The target is the bacterial RNA-binding protein KhpA: MEDLLNTLIEPLVSDIKKIAIKRQEQEGGIKFTVNVPKEDIAKVIGKEGKMVKAIKNLLKIRAVKENKFVTLEIEEA

The starting antibody Fv, with heavy (H:) and light (L:) chains each numbered sequentially, is: VH: EVQLVQSGAEVKKPGSSVKVSCKASGGTGNDYTLSWVRQAPGQGLEWMGGIYTEFNFPNYAQKFQGRVTITADESTSTAYMELSSLRSEDTAVYYCARHDDDDNIAPSWGQGTLVTVSS VL: NFMLTQPHSVSESPGKTVTISCTRSSGSIADNNVYWYQQRPGSAPTTVIYRNDKRPSGVPDRFSGSIDSSSNSASLTISGLKTEDEADYYCQSYDEDLIKYVFGGGTKLTVL

Predicted complex (target, then binder):
């Protein structure tokens, strides 16, 4: 799932190396926290949250194949 | 269809803080953005900030940066706005408004919460 | 960051048609959704148009919204005006660069 997150985020940001993804196990699932630089956060969120919601939905499809729930959080560096 | 019910009116002294709640009911479990909007007497609507609740990502208008904190508790379907260092010019009606992720659901508004700041 | 400019007031007679404009100062009006809210005295705002031109359930079809890219503006049109339409009207759009909503200054509609 981290590979998918990196693939989806890379074209949206100026430098993928500045993106940090934290994975945490939780009750029957996985929580991802994506730390995004200030200059890139608007691109990751998208218009009225459309981009980040699309990313979450694709991540959920991948998680269903692995029999897991997934949560996605965003934070500004 | 979503109903937003806010906490009751408050009277506050300058320098104190206020925390207003906004509880959603009748929702479909869709993702949404929750905004806080205020209206001073005789004035227009002013966006203070909002939160993408499912991503735990708050964002604030520059004017309120450092004084406002917006949070959400998904387990109770309740969002909160806390405004600190209150001044008399913060006397206003405070509204919550919800923009649903579903393109076919119109934004909903809370009934408003009057906050009066007086010495 | 941009402003949404509305006329301060408009007036028209019952049965007639009024159009309220909402002009965006920078960036394209067409690139982000526009919302229209009605606020009667002493009441919370209610949505009359969302996502440019959609009507919520319960809003009469005499309310319509439109976008004009050439003037960089949105419009709320109310036909068959009724005295109950007398209210303040606000447009709202989204600033994708600052991740925030922006309101117009509001328009007082008087129905004579």

All structures and effects on binding described here come from computation, not experiment.

The first step combines F to I at position H:55 with N to Y at position L:32. H:F55 lies against target residues V52, K53, K56 and L72, while L:N32 grazes K47. Computed binding falls sharply. H:I55 keeps a backbone hydrogen bond to target I74 but leaves K53, K56 and L72, and L:Y32 rests on K47. Losing the phenyl ring may be costly, though either change could be responsible.

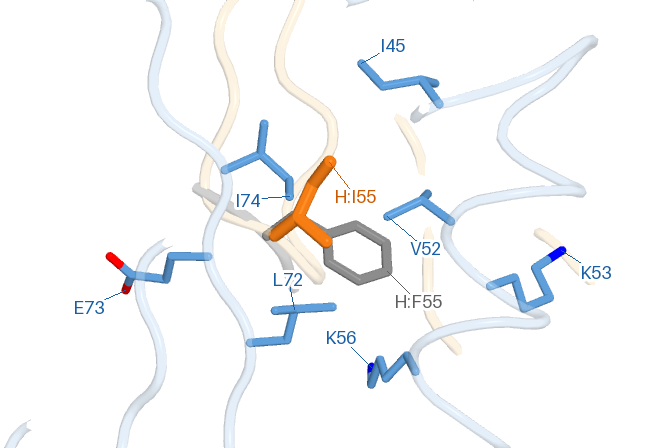
H:F55I beside target I45, V52, K53, K56 and L72 to I74, with the old side chain gray, the new one orange and the target blue. The close-ups each come from a single predicted structure, whose polar contacts are dashed; the text counts only contacts that most of the models share.

Again from the starting design, I becomes P at position L:99, where isoleucine meets the target's helical I41, A42 and I45. The variant is a far poorer predicted binder. No reliable pose emerges, so contacts cannot explain the result, but proline may both shrink the nonpolar surface and distort the loop.

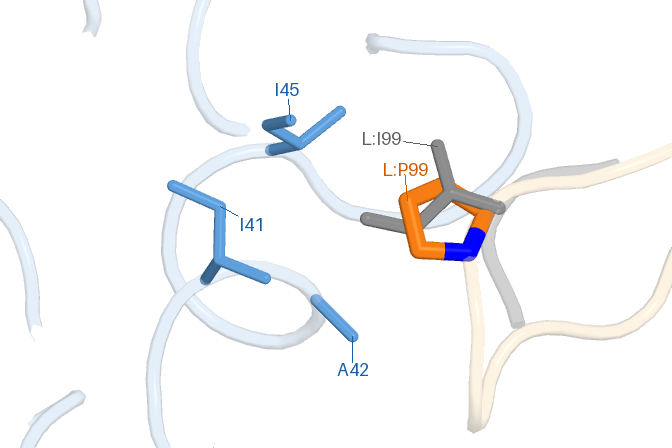
L:I99P with target I41, A42 and I45.

Next comes D to E at position H:31, lengthening an acid that forms a salt bridge with target K56. Computed binding is essentially unchanged, and the change is not kept. Glutamate makes the same bridge, which may be why the two are comparable despite some lost contacts elsewhere.

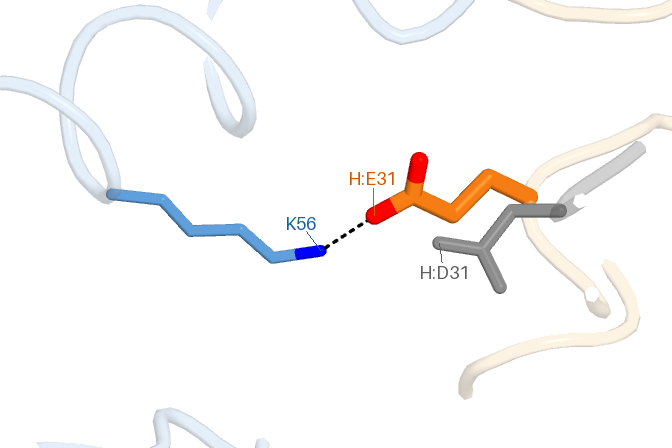
H:D31E near target K56, with the old binder overlaid on the new pose.

Y to I at position H:52 replaces a ring that touches target I45, E48 and G49 and hydrogen-bonds to the G49 backbone. This is predicted to strengthen binding, and the variant becomes the current lead. Isoleucine touches only I45, but H:Y32 now meets E48 and G49, and H:E54 pairs with target K53, although H:D31 loses its bridge. The smaller side chain perhaps lets its neighbors settle more favorably.

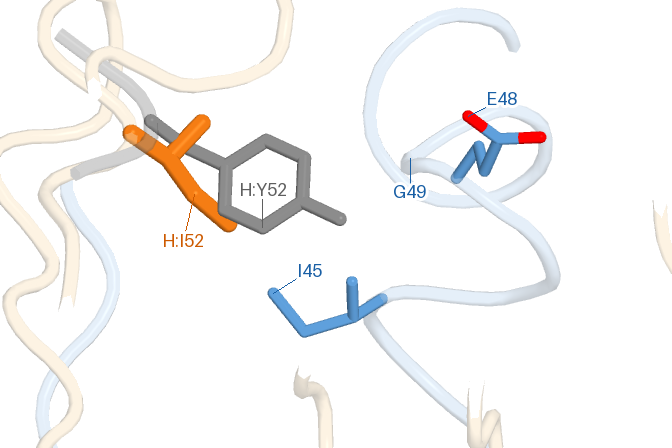
H:Y52I with target I45, E48 and G49.

On that background, K becomes Q at position L:100, a site with no consistent target contact. Computed binding goes up, and the change is carried forward. Glutamine makes no lasting contact either, so the interface offers no direct explanation. Removing a positive charge might help against this lysine-rich surface.

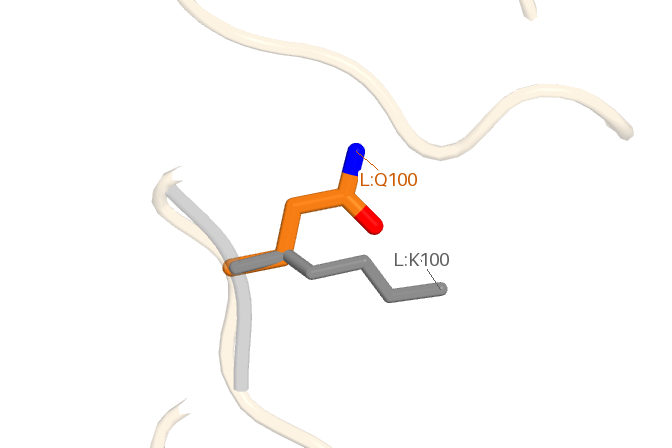
L:K100Q, with no target residue close enough to show.

I to P at position L:99 is now tried in the current lead, where isoleucine still covers target I41, A42 and I45. The variant is inferior by the score and is set aside. Proline only brushes I45. Although H:F57 gains contact there, the patch seems to need the reach of a larger hydrophobic side chain.

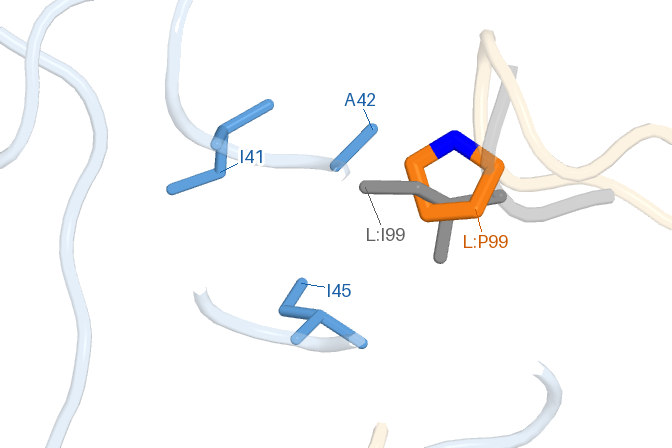
L:I99P beside target I41, A42 and I45.

The following step pairs E to D at position H:54 with N to S at position H:56. The glutamate bridges target K53 and K56, and the asparagine touches target E73. Together the changes are expected to reduce affinity, and neither is kept. Serine still meets E73, but aspartate holds only K56, and H:Y32 leaves E48 and G49. The acid's shorter reach is a plausible cause, though it is not tested alone.

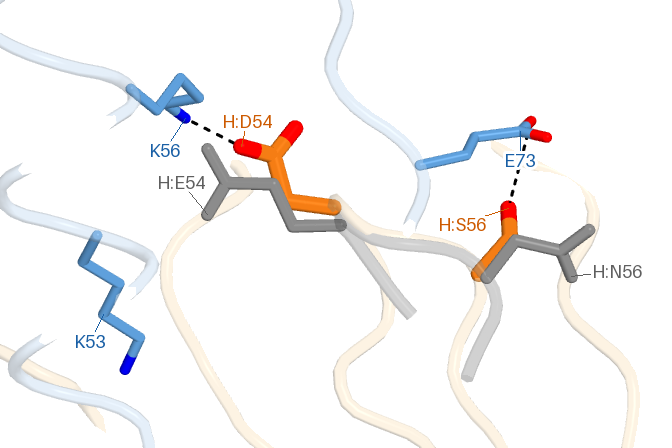
H:E54D and H:N56S with target K53, K56 and E73.

Y to R at position L:94 puts a positive charge in place of a ring lying against the target's loop residues K47 and E48. Computed binding drops steeply, so tyrosine stays. Arginine scarcely contacts E48, L:E96 ends up near that like charge, and H:D103 loses its bridge to target K50. An opposite charge nearby apparently cannot replace the ring's packing.

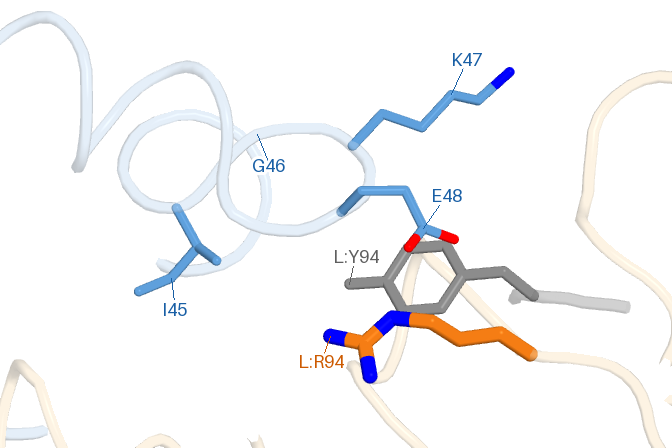
L:Y94R with target I45, G46, K47 and E48.

Another step joins Y to R at position L:35 with Y to E at position L:94. Both tyrosines touch target E48, with L:Y35 hydrogen-bonding to it and L:Y94 also meeting K47. The pair is predicted to weaken binding greatly and is dropped. L:R35 forms a salt bridge with E48, but L:E94, while touching K47, brings its negative charge close to E48. Repulsion may contribute, yet both charges tried at L:94 accompany large losses, suggesting that the ring itself matters.

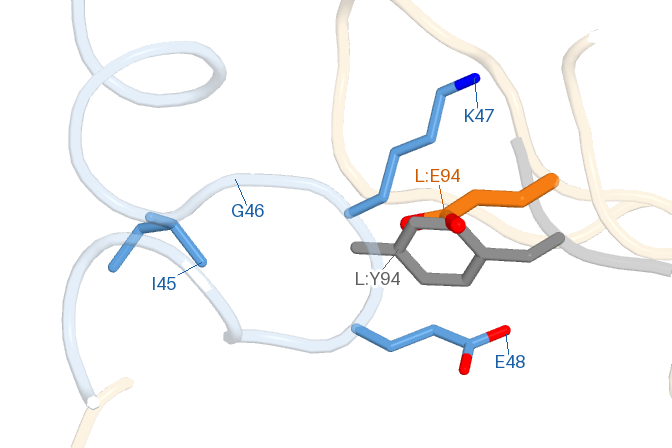
L:Y94E with target I45, G46, K47 and E48.

F to W at position H:55 enlarges the ring seated among target V52, K53, K56 and L72. The result is far inferior by the score, and phenylalanine remains. Tryptophan keeps the backbone bond to I74 but trades K53 and K56 for packing against E73 and I74, while H:D101 loses its bridge to K53. Isoleucine also left these lysines, so the site probably selects for shape as well as hydrophobicity.

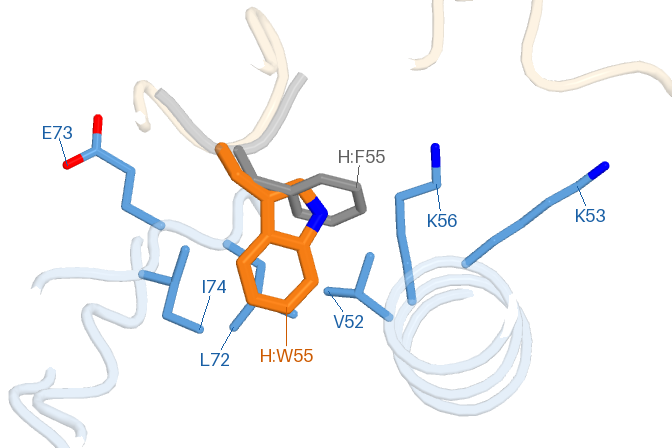
H:F55W among target V52, K53, K56 and L72 to I74.

R becomes K at position L:51, where arginine pairs with target E48 but sits near the positive K50. Predicted affinity holds about level, leaving the current lead in place. Lysine loses the bridge and remains close to K50, which suggests that this bridge contributes little.

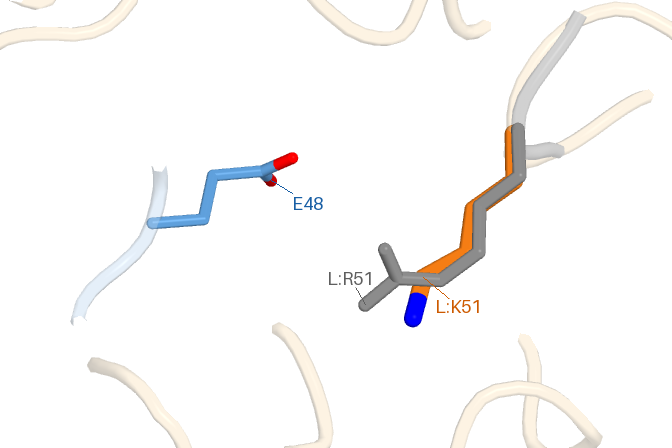
L:R51K near target E48.

The next step combines D to E at position H:31 with H to K at position H:99. In the current lead, the aspartate has no stable target contact and the histidine only skims target E48. The variant is a better predicted binder, and both changes are adopted. H:E31 bridges to target K53, H:K99 still only skims E48, and H:F57 gains target I45 as H:Y32 leaves E48 and G49. The new bridge may help, but H:E31 alone was neutral in the starting design, so neither change can take the credit.

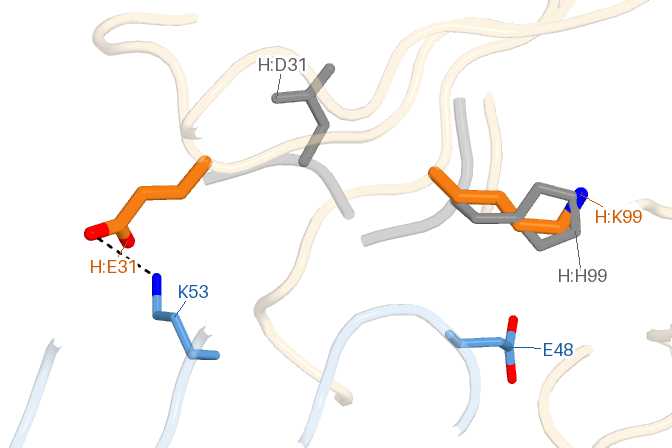
H:D31E and H:H99K with target E48 and K53.

D to S at position H:103 removes an acid paired with target K50. Computed binding hardly moves, and aspartate is retained. Serine has no persistent contact, but L:R51 is also no longer near K50, so relief of repulsion may offset the lost attraction.

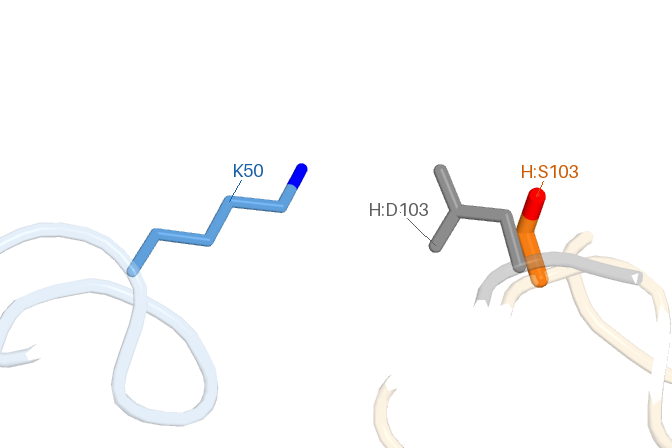
H:D103S near target K50.

N to R at position L:33 replaces a compact hydrogen-bond partner of target E48. This is expected to reduce affinity substantially and is not kept. Arginine lies against E48 and forms a salt bridge, yet H:I52 loses target I45, H:E54 stops packing against K56, and H:D101 loses its bridge to K53. Accommodating the long side chain probably displaces the heavy chain.

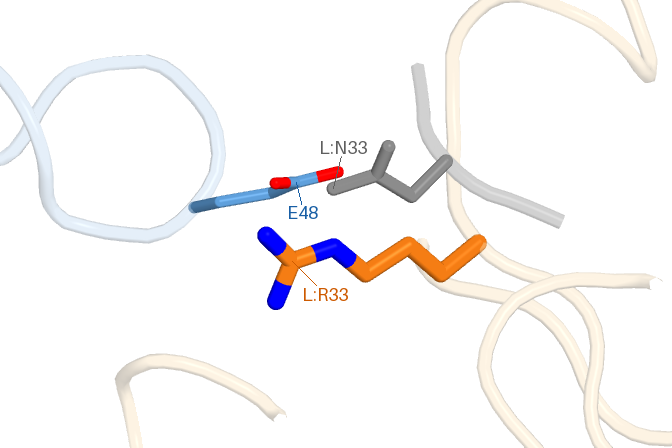
L:N33R beside target E48.

F to E at position H:57 exchanges a ring touching target I41, I45 and I74 for an acid. Computed binding goes far down. Glutamate loses those contacts and lies near the target's negative E76, while H:I52 and H:F55 also lose some packing. Lost hydrophobic contact and charge repulsion likely act together.

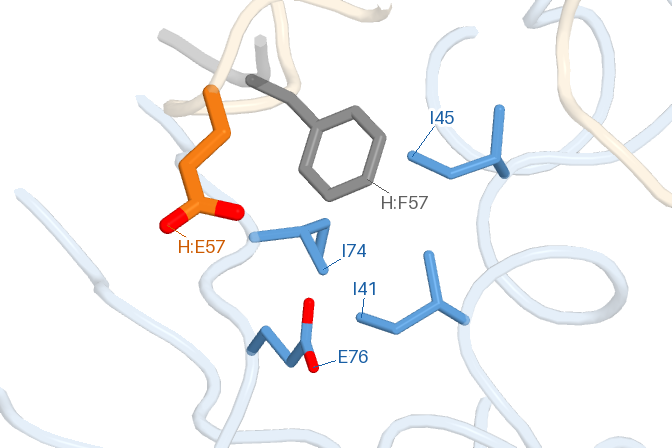
H:F57E with target I41, I45, I74 and E76.

The best design overall carries H:E31, H:I52, H:K99 and L:Q100, and is a far better predicted binder than the start: VH: EVQLVQSGAEVKKPGSSVKVSCKASGGTGNEYTLSWVRQAPGQGLEWMGGIITEFNFPNYAQKFQGRVTITADESTSTAYMELSSLRSEDTAVYYCARKDDDDNIAPSWGQGTLVTVSS VL: NFMLTQPHSVSESPGKTVTISCTRSSGSIADNNVYWYQQRPGSAPTTVIYRNDKRPSGVPDRFSGSIDSSSNSASLTISGLKTEDEADYYCQSYDEDLIQYVFGGGTKLTVL

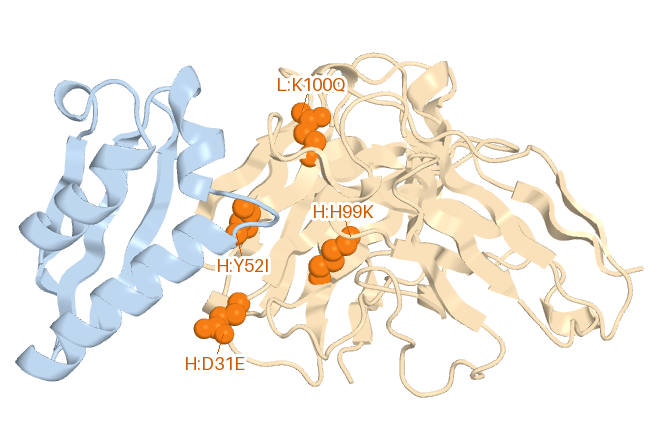
The final complex, with the target pale blue, the binder pale orange and side chains that differ from the start as orange spheres.

Against KhpA, the predictions favor closely fitted hydrophobic side chains. H:F55 sits by target V52 and L72 with a backbone bond to I74, while H:F57, H:I52 and L:I99 cover the patch around I45. At the target's K47 and E48 loop, they favor tyrosines at L:35 and L:94 and a small hydrogen-bonding residue at L:33, alongside L:Y101, which was never varied. Acids at H:31, H:54 and H:101 complement target K53 and K56, with glutamate's reach apparently useful at H:54. Neutral glutamine is preferred to lysine at L:100, whereas the salt bridges from L:51 and H:103 appear dispensable.

The predictions argue against proline at L:99, resizing H:F55, replacing the packed rings at H:57 or L:94 with charges, and crowding target E48 with arginine for the sake of a salt bridge.